Target, a polyketide cyclase/dehydrase from Actinomycetes: MAAPLIEESIEINASADDVWAVISDLRRMGEWSPQCKKMFMLGGPVAVGTRTVNINRQGLKVWPTTAKVIRVSPGTELAFRIGENRTVWSYTIEPSTNGVRVTERREAANGTTTWISSFFVDKLLGGNDDFEAELKAGMAETLGKIKQAAESAATNAA

Starting minibinder, 69 residues: SNLTPEQRAELDRLQDAKVAALQKSFTAKVQKVMDDDSLSVKQKAKLIDQLIDLFMEGAQAIIDEFNAY

Backbone model:
């Protein structure tokens, strides 16, 4: 049975607009994600239908992926689907006491998570359960760096 | 901007084909490095870093070719 959802959340002391500016520039994902080395946006600013090509790394594991943006609600939600494994990654921004709460989610479609099964022909690490724990930890790291960038942008604009 | 929707769709298909070829070439080169038993883990990591740089250069070149606007 595939893991249907992995999620992490963080409180960010910045406006929804400042957080959106950080998250929606997908070209910067490599600054936040320990596994994403770079995302390249193909053909324009982020919108529904925007395509990307990505290169990912964890240790000696390297894998290119493609994505298509499937939902955009400025200041509220960005979602994209990975073409190779059909998983959906999303960022939601909700009001919170001192700014916003941002949640990063990875959703497996149709009960089949494929980031482990379709991607990892990995002779160096053998276990699969540890990869989802590491993915969840990497998502928390991503959110922490997004927080730092968004709060720094808010301070500089103030 | 000067492209019809049909022309834009055709350019997107051509761009996607170049991206797919880049992914296939990169994956094959990474597999060759990982299968080379004469390389240490550190040597493999260094070669993979170089392959990643080449992938990134290739991806940017594809973007530059098709972002003429």

The site lies mostly on the target's strands, where F40, L42, V53, I55, V62 and P64 form a nonpolar surface flanked by R51 and R57. Two binder helices cover it, helix 1 reaching target R51 and helix 2 reaching target R57. All structures and binding effects here are computed and would need experiments to confirm them.

## Design 1: G58→K

G58→K: keep or toss, binding-wise?

Result: Toss; predicted binding worsens. Neither glycine nor lysine at this helix 2 position makes a lasting contact with the target, so the contacts do not explain the loss.

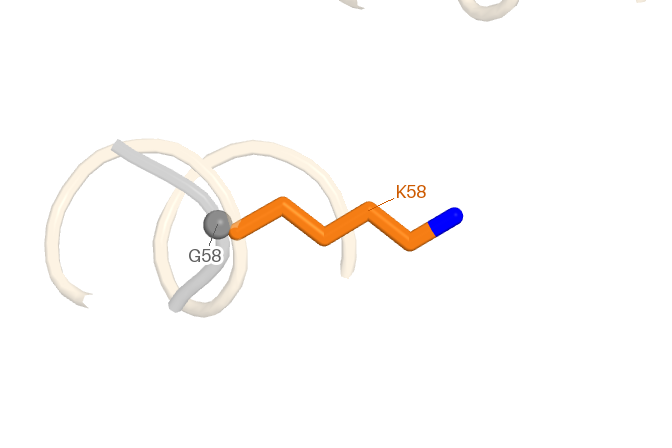
G58→K, with the old residue gray and the new one orange; target residues, blue in other close-ups, are too distant to appear. Dashes in these pictures mark polar contacts in a single prediction; only those that persist from model to model count as bonds in the text.

## Design 2: D16→W

Is D16→W deleterious to binding of the target?

Result: Yes, it is predicted to be severely deleterious. D16 on helix 1 forms a salt bridge with target R51, and with tryptophan the binder has no reliable placement. Lost charge, added bulk or both may be responsible.

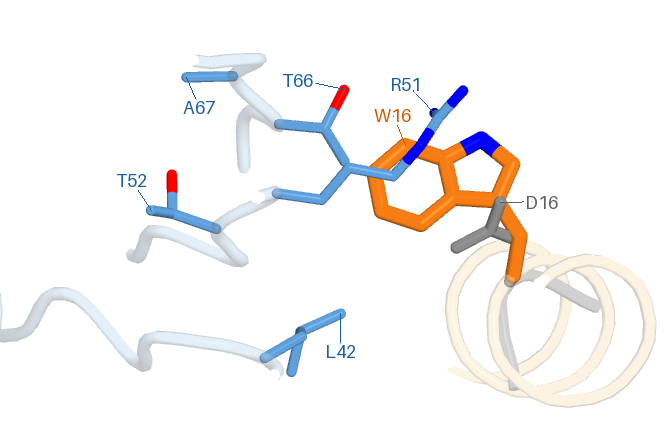
D16→W beside target L42, R51 and T66.

## Design 3: V19→H

If we make V19→H, do we lose affinity?

Result: Yes, predicted affinity falls sharply. V19 on helix 1 rests against target V53, whereas the histidine variant yields no convincing complex. A larger, more polar ring probably suits this nonpolar spot poorly.

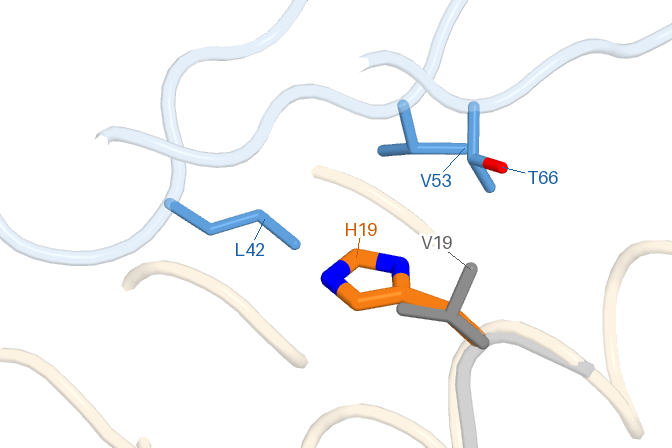
V19→H laid onto the earlier design's pose, near target L42, V53 and T66.

## Design 4: Q15→E

Q15→E: keep or toss?

Result: Keep; predicted binding improves. This helix 1 residue still touches target L42, and its hydrogen bond to target R51 becomes a salt bridge. Glutamate likely helps by adding charge attraction with little change in shape. This becomes the best design so far.

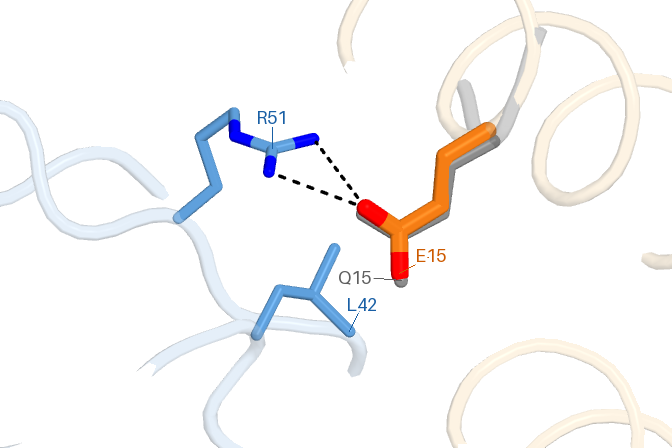
Q15→E with target L42 and R51.

## Design 5: M34→E

Is M34→E deleterious to binding?

Result: Yes, modelled binding is weaker. M34 on helix 1 lies against target L60. Glutamate instead forms a salt bridge with target K61, while binder I48 picks up contact with L60. The new charge pair apparently does not repay the loss of methionine's packing, and M34 stays.

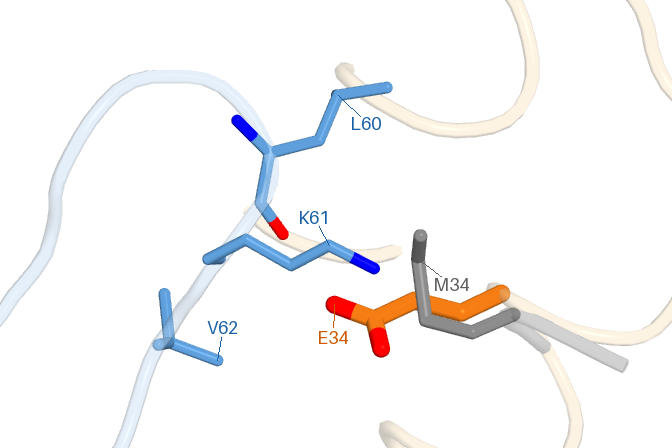
M34→E near target L60, K61 and V62.

## Design 6: I52→D

If we make I52→D, do we lose affinity?

Result: Yes, a large drop is predicted. I52 on helix 2 nestles among target I55, R57 and V62; with aspartate, the binding arrangement becomes uncertain. Despite the nearby arginine, this position seems to need nonpolar packing.

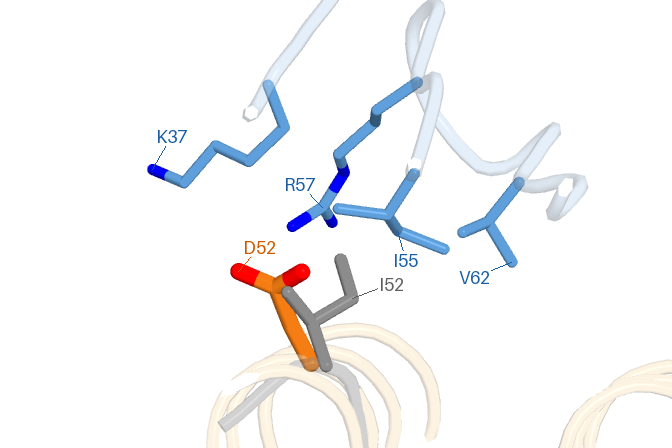
I52→D overlaid on the earlier pose, with target I55, R57 and V62.

## Design 7: I52→K and M56→F

I52→K with M56→F: keep or toss?

Result: Toss; computed binding worsens greatly. On helix 2, I52 meets target I55, R57 and V62, and M56 meets target K38 and F40. The double mutant cannot be placed reliably. Lysine may disrupt packing and repel target R57, but its effect cannot be separated from the phenylalanine's.

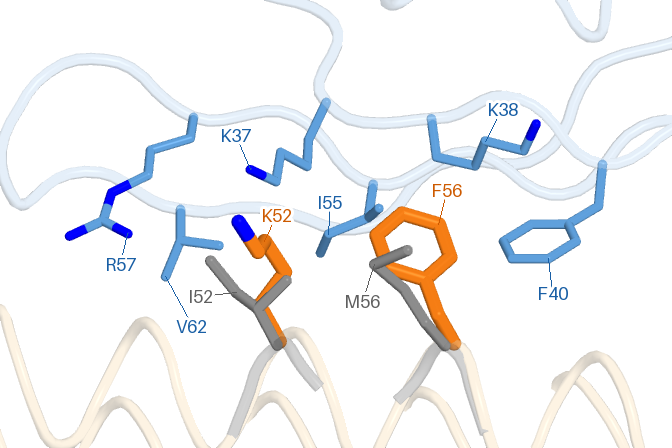
I52→K and M56→F on the earlier pose, with target K38, F40, I55, R57 and V62.

## Design 8: E15→K

Is E15→K deleterious to binding?

Result: Yes, strongly so in the prediction. E15 on helix 1 touches target L42 and pairs with target R51, and lysine leaves no dependable complex. Repulsion between two positive side chains is a likely cause. E15 is retained.

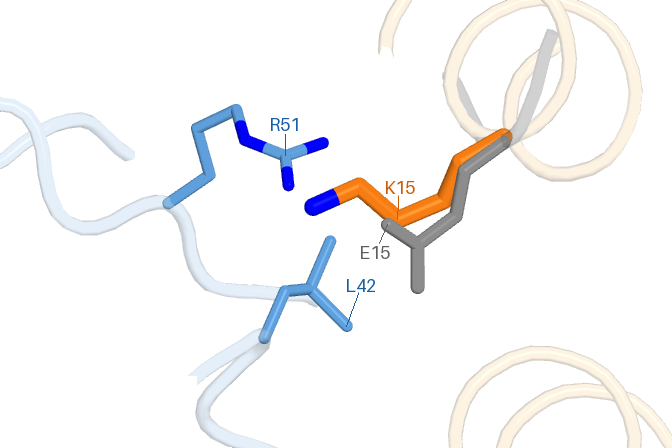
E15→K superimposed on the earlier pose, beside target L42 and R51.

## Design 9: D16→A

Does D16→A cost us affinity?

Result: Yes, expected affinity falls steeply. Alanine removes the helix 1 carboxylate that pairs with target R51, and the binder's position becomes unclear. Since small alanine and bulky tryptophan both fare badly, the missing salt bridge is the simplest explanation.

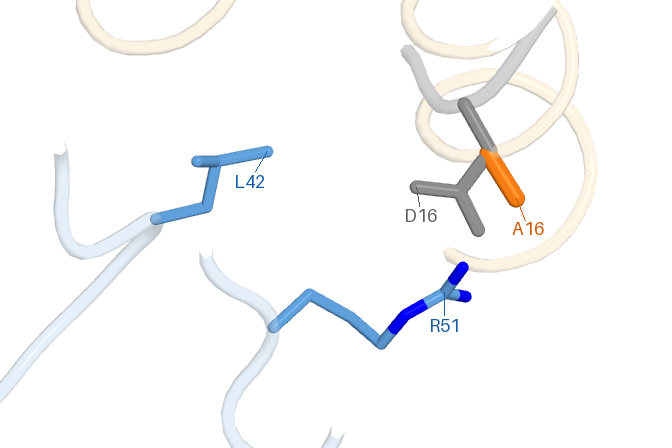
D16→A near target L42 and R51.

## Design 10: D12→E

D12→E: keep or toss, binding-wise?

Result: Toss; predicted binding is far worse. D12 on helix 1 lies against target R51 and forms a salt bridge with it. Glutamate preserves the charge yet gives no trustworthy bound structure. Its extra length may spoil the geometry, though the contacts do not explain so large a loss.

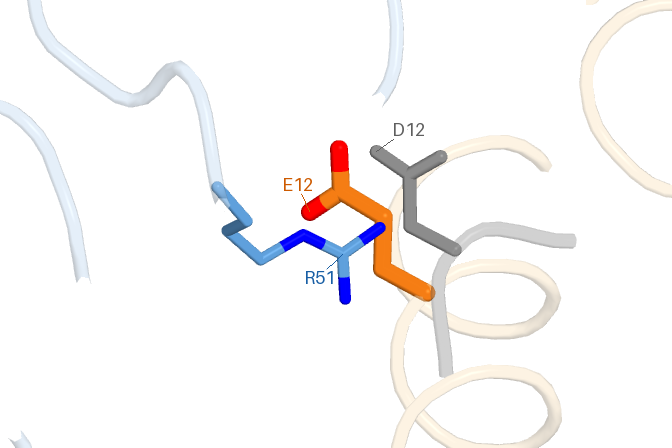
D12→E beside target R51.

## Design 11: F55→W

Is F55→W deleterious to binding?

Result: Yes, it is predicted to be deleterious. F55 on helix 2 contacts target V53, I55 and P64. Tryptophan keeps V53 and I55 but leaves P64 for target F40 and N54.

Its neighbours shift too. Binder I52 loses target I55, binder M56 trades target F40 for K37, and binder Q23 moves its hydrogen bond from target E84 to the T65 backbone. The larger ring seems to unsettle the surrounding fit.

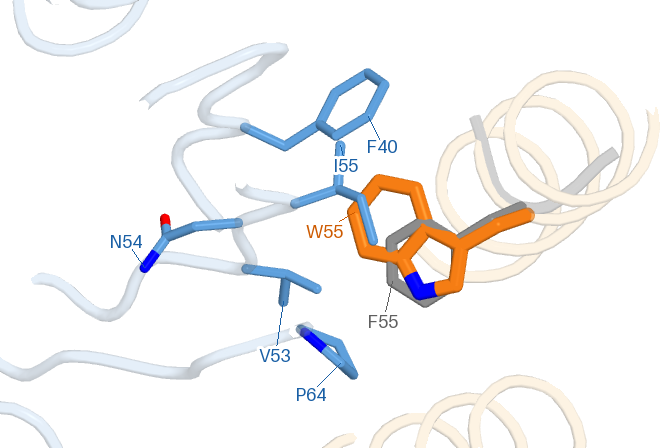
F55→W among target F40, V53, N54, I55 and P64.

## Design 12: T27→I and M34→K

If we make T27→I and M34→K, do we lose affinity?

Result: No, predicted affinity is about the same. On helix 1, I27 settles against target P64, which threonine only grazes, while K34 gives up most of methionine's contact with target L60. Binder Q23 also loses its hydrogen bond to target E84. Gains and losses may cancel, and neither mutation is carried forward.

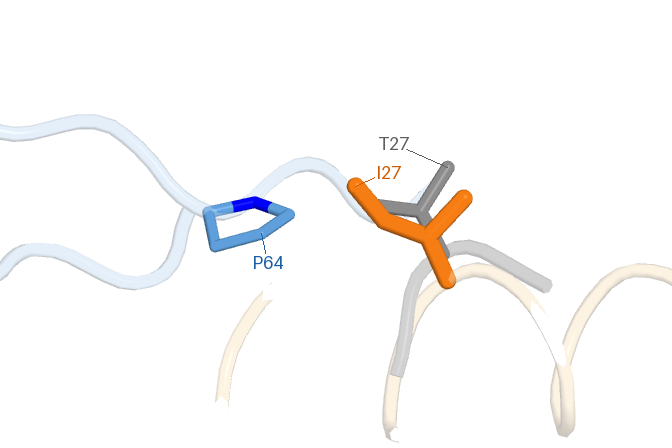
T27→I beside target P64.

## Design 13: A59→I

A59→I: keep or toss?

Result: Keep; modelled binding improves. Alanine on helix 2 touches target F40, and isoleucine reaches target V53 as well. The larger nonpolar side chain probably fills spare room between them. I59 joins E15 in the best design so far.

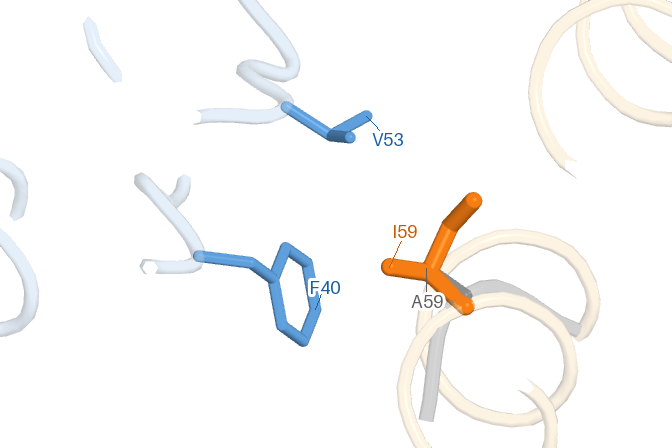
A59→I with target F40 and V53.

## Design 14: M56→I

Is M56→I deleterious to binding?

Result: No, it is predicted to be roughly neutral. Either side chain at this helix 2 position contacts target K38, F40 and I55, suggesting some tolerance for different nonpolar shapes. M56 stays.

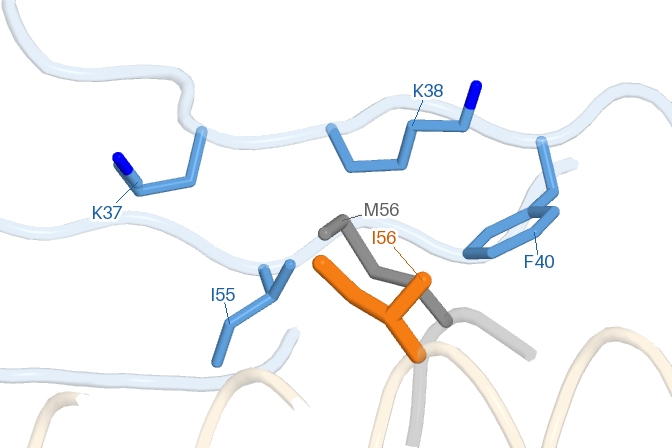
M56→I near target K37, K38, F40 and I55.

## Design 15: E15→F and F26→L

If we make E15→F and F26→L, do we lose affinity?

Result: No, we are predicted to gain it. On helix 1, F15 gives up the salt bridge but lies against target L42, R51 and V53. The smaller L26 keeps target P64 and lets go of I55 and V62.

Elsewhere, binder Q23 gains a hydrogen bond to the target P64 backbone, the binder A45 backbone gains one to target R57, and binder Q60 meets target F40. Binder I48 leaves target V62, while binder D12 and D16 lose packing against target R51 but retain their salt bridges.

Aromatic packing may more than replace the charge pair at position 15, but neither mutation is tested alone. Both enter the best design so far.

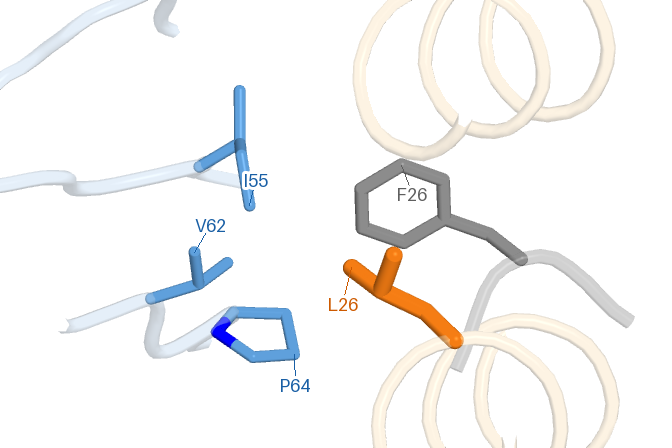
F26→L with target I55, V62 and P64.

## Design 16: I63→L and N67→I

I63→L with N67→I: keep or toss?

Result: Toss; predicted binding worsens greatly. On helix 2, I63 sits against target F40 and L42, and N67 hydrogen-bonds to the target G43 backbone. The variant has no well-defined binding mode. Isoleucine's side chain cannot make that bond, and leucine branches differently, so either change could be responsible.

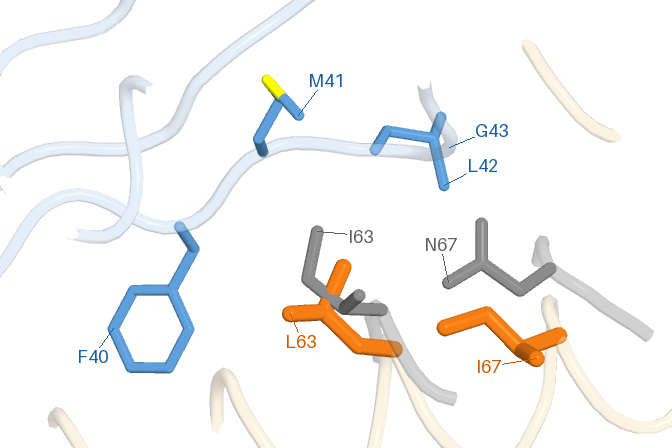
I63→L and N67→I near target F40, M41, L42 and G43.

## What the target wants

The best design overall carries Q15→F, F26→L and A59→I. It is predicted to bind far better than the start, with a confidently modelled interface.

Final sequence: SNLTPEQRAELDRLFDAKVAALQKSLTAKVQKVMDDDSLSVKQKAKLIDQLIDLFMEGIQAIIDEFNAY

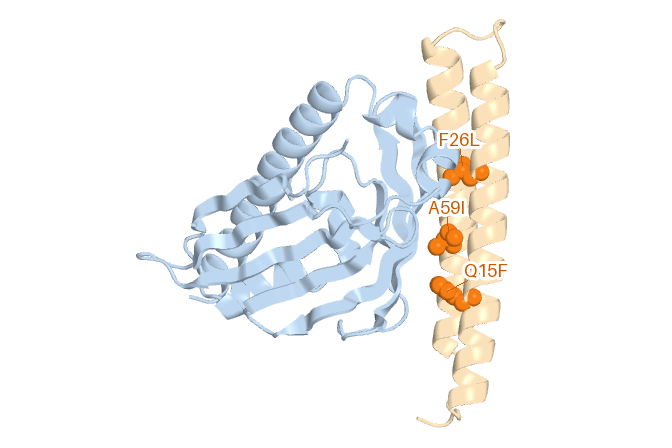
The final complex, with the target pale blue, the binder pale orange and side chains that differ from the start as orange spheres.

The predictions favor aspartates at binder positions 12 and 16, paired with target R51. Nearby, binder position 15 does better with glutamate than glutamine, and better again with phenylalanine when L26 accompanies it.

Across the target's nonpolar surface, they favor closely fitted hydrophobic side chains: binder V19, I52, F55 and I59, with methionine or isoleucine at 56 and methionine at 34. Binder I63 and N67 appear worth preserving, although they are only changed together. Binder Q23 and D49 supply polar contacts to target E84 and R57, respectively, but their importance is untested.

In the binder, the predictions argue against positive charge at 15, histidine at 19, charge at 52, a larger ring at 55 and lysine at 58. They also disfavor replacing the aspartates beside target R51, even with glutamate in the case of D12.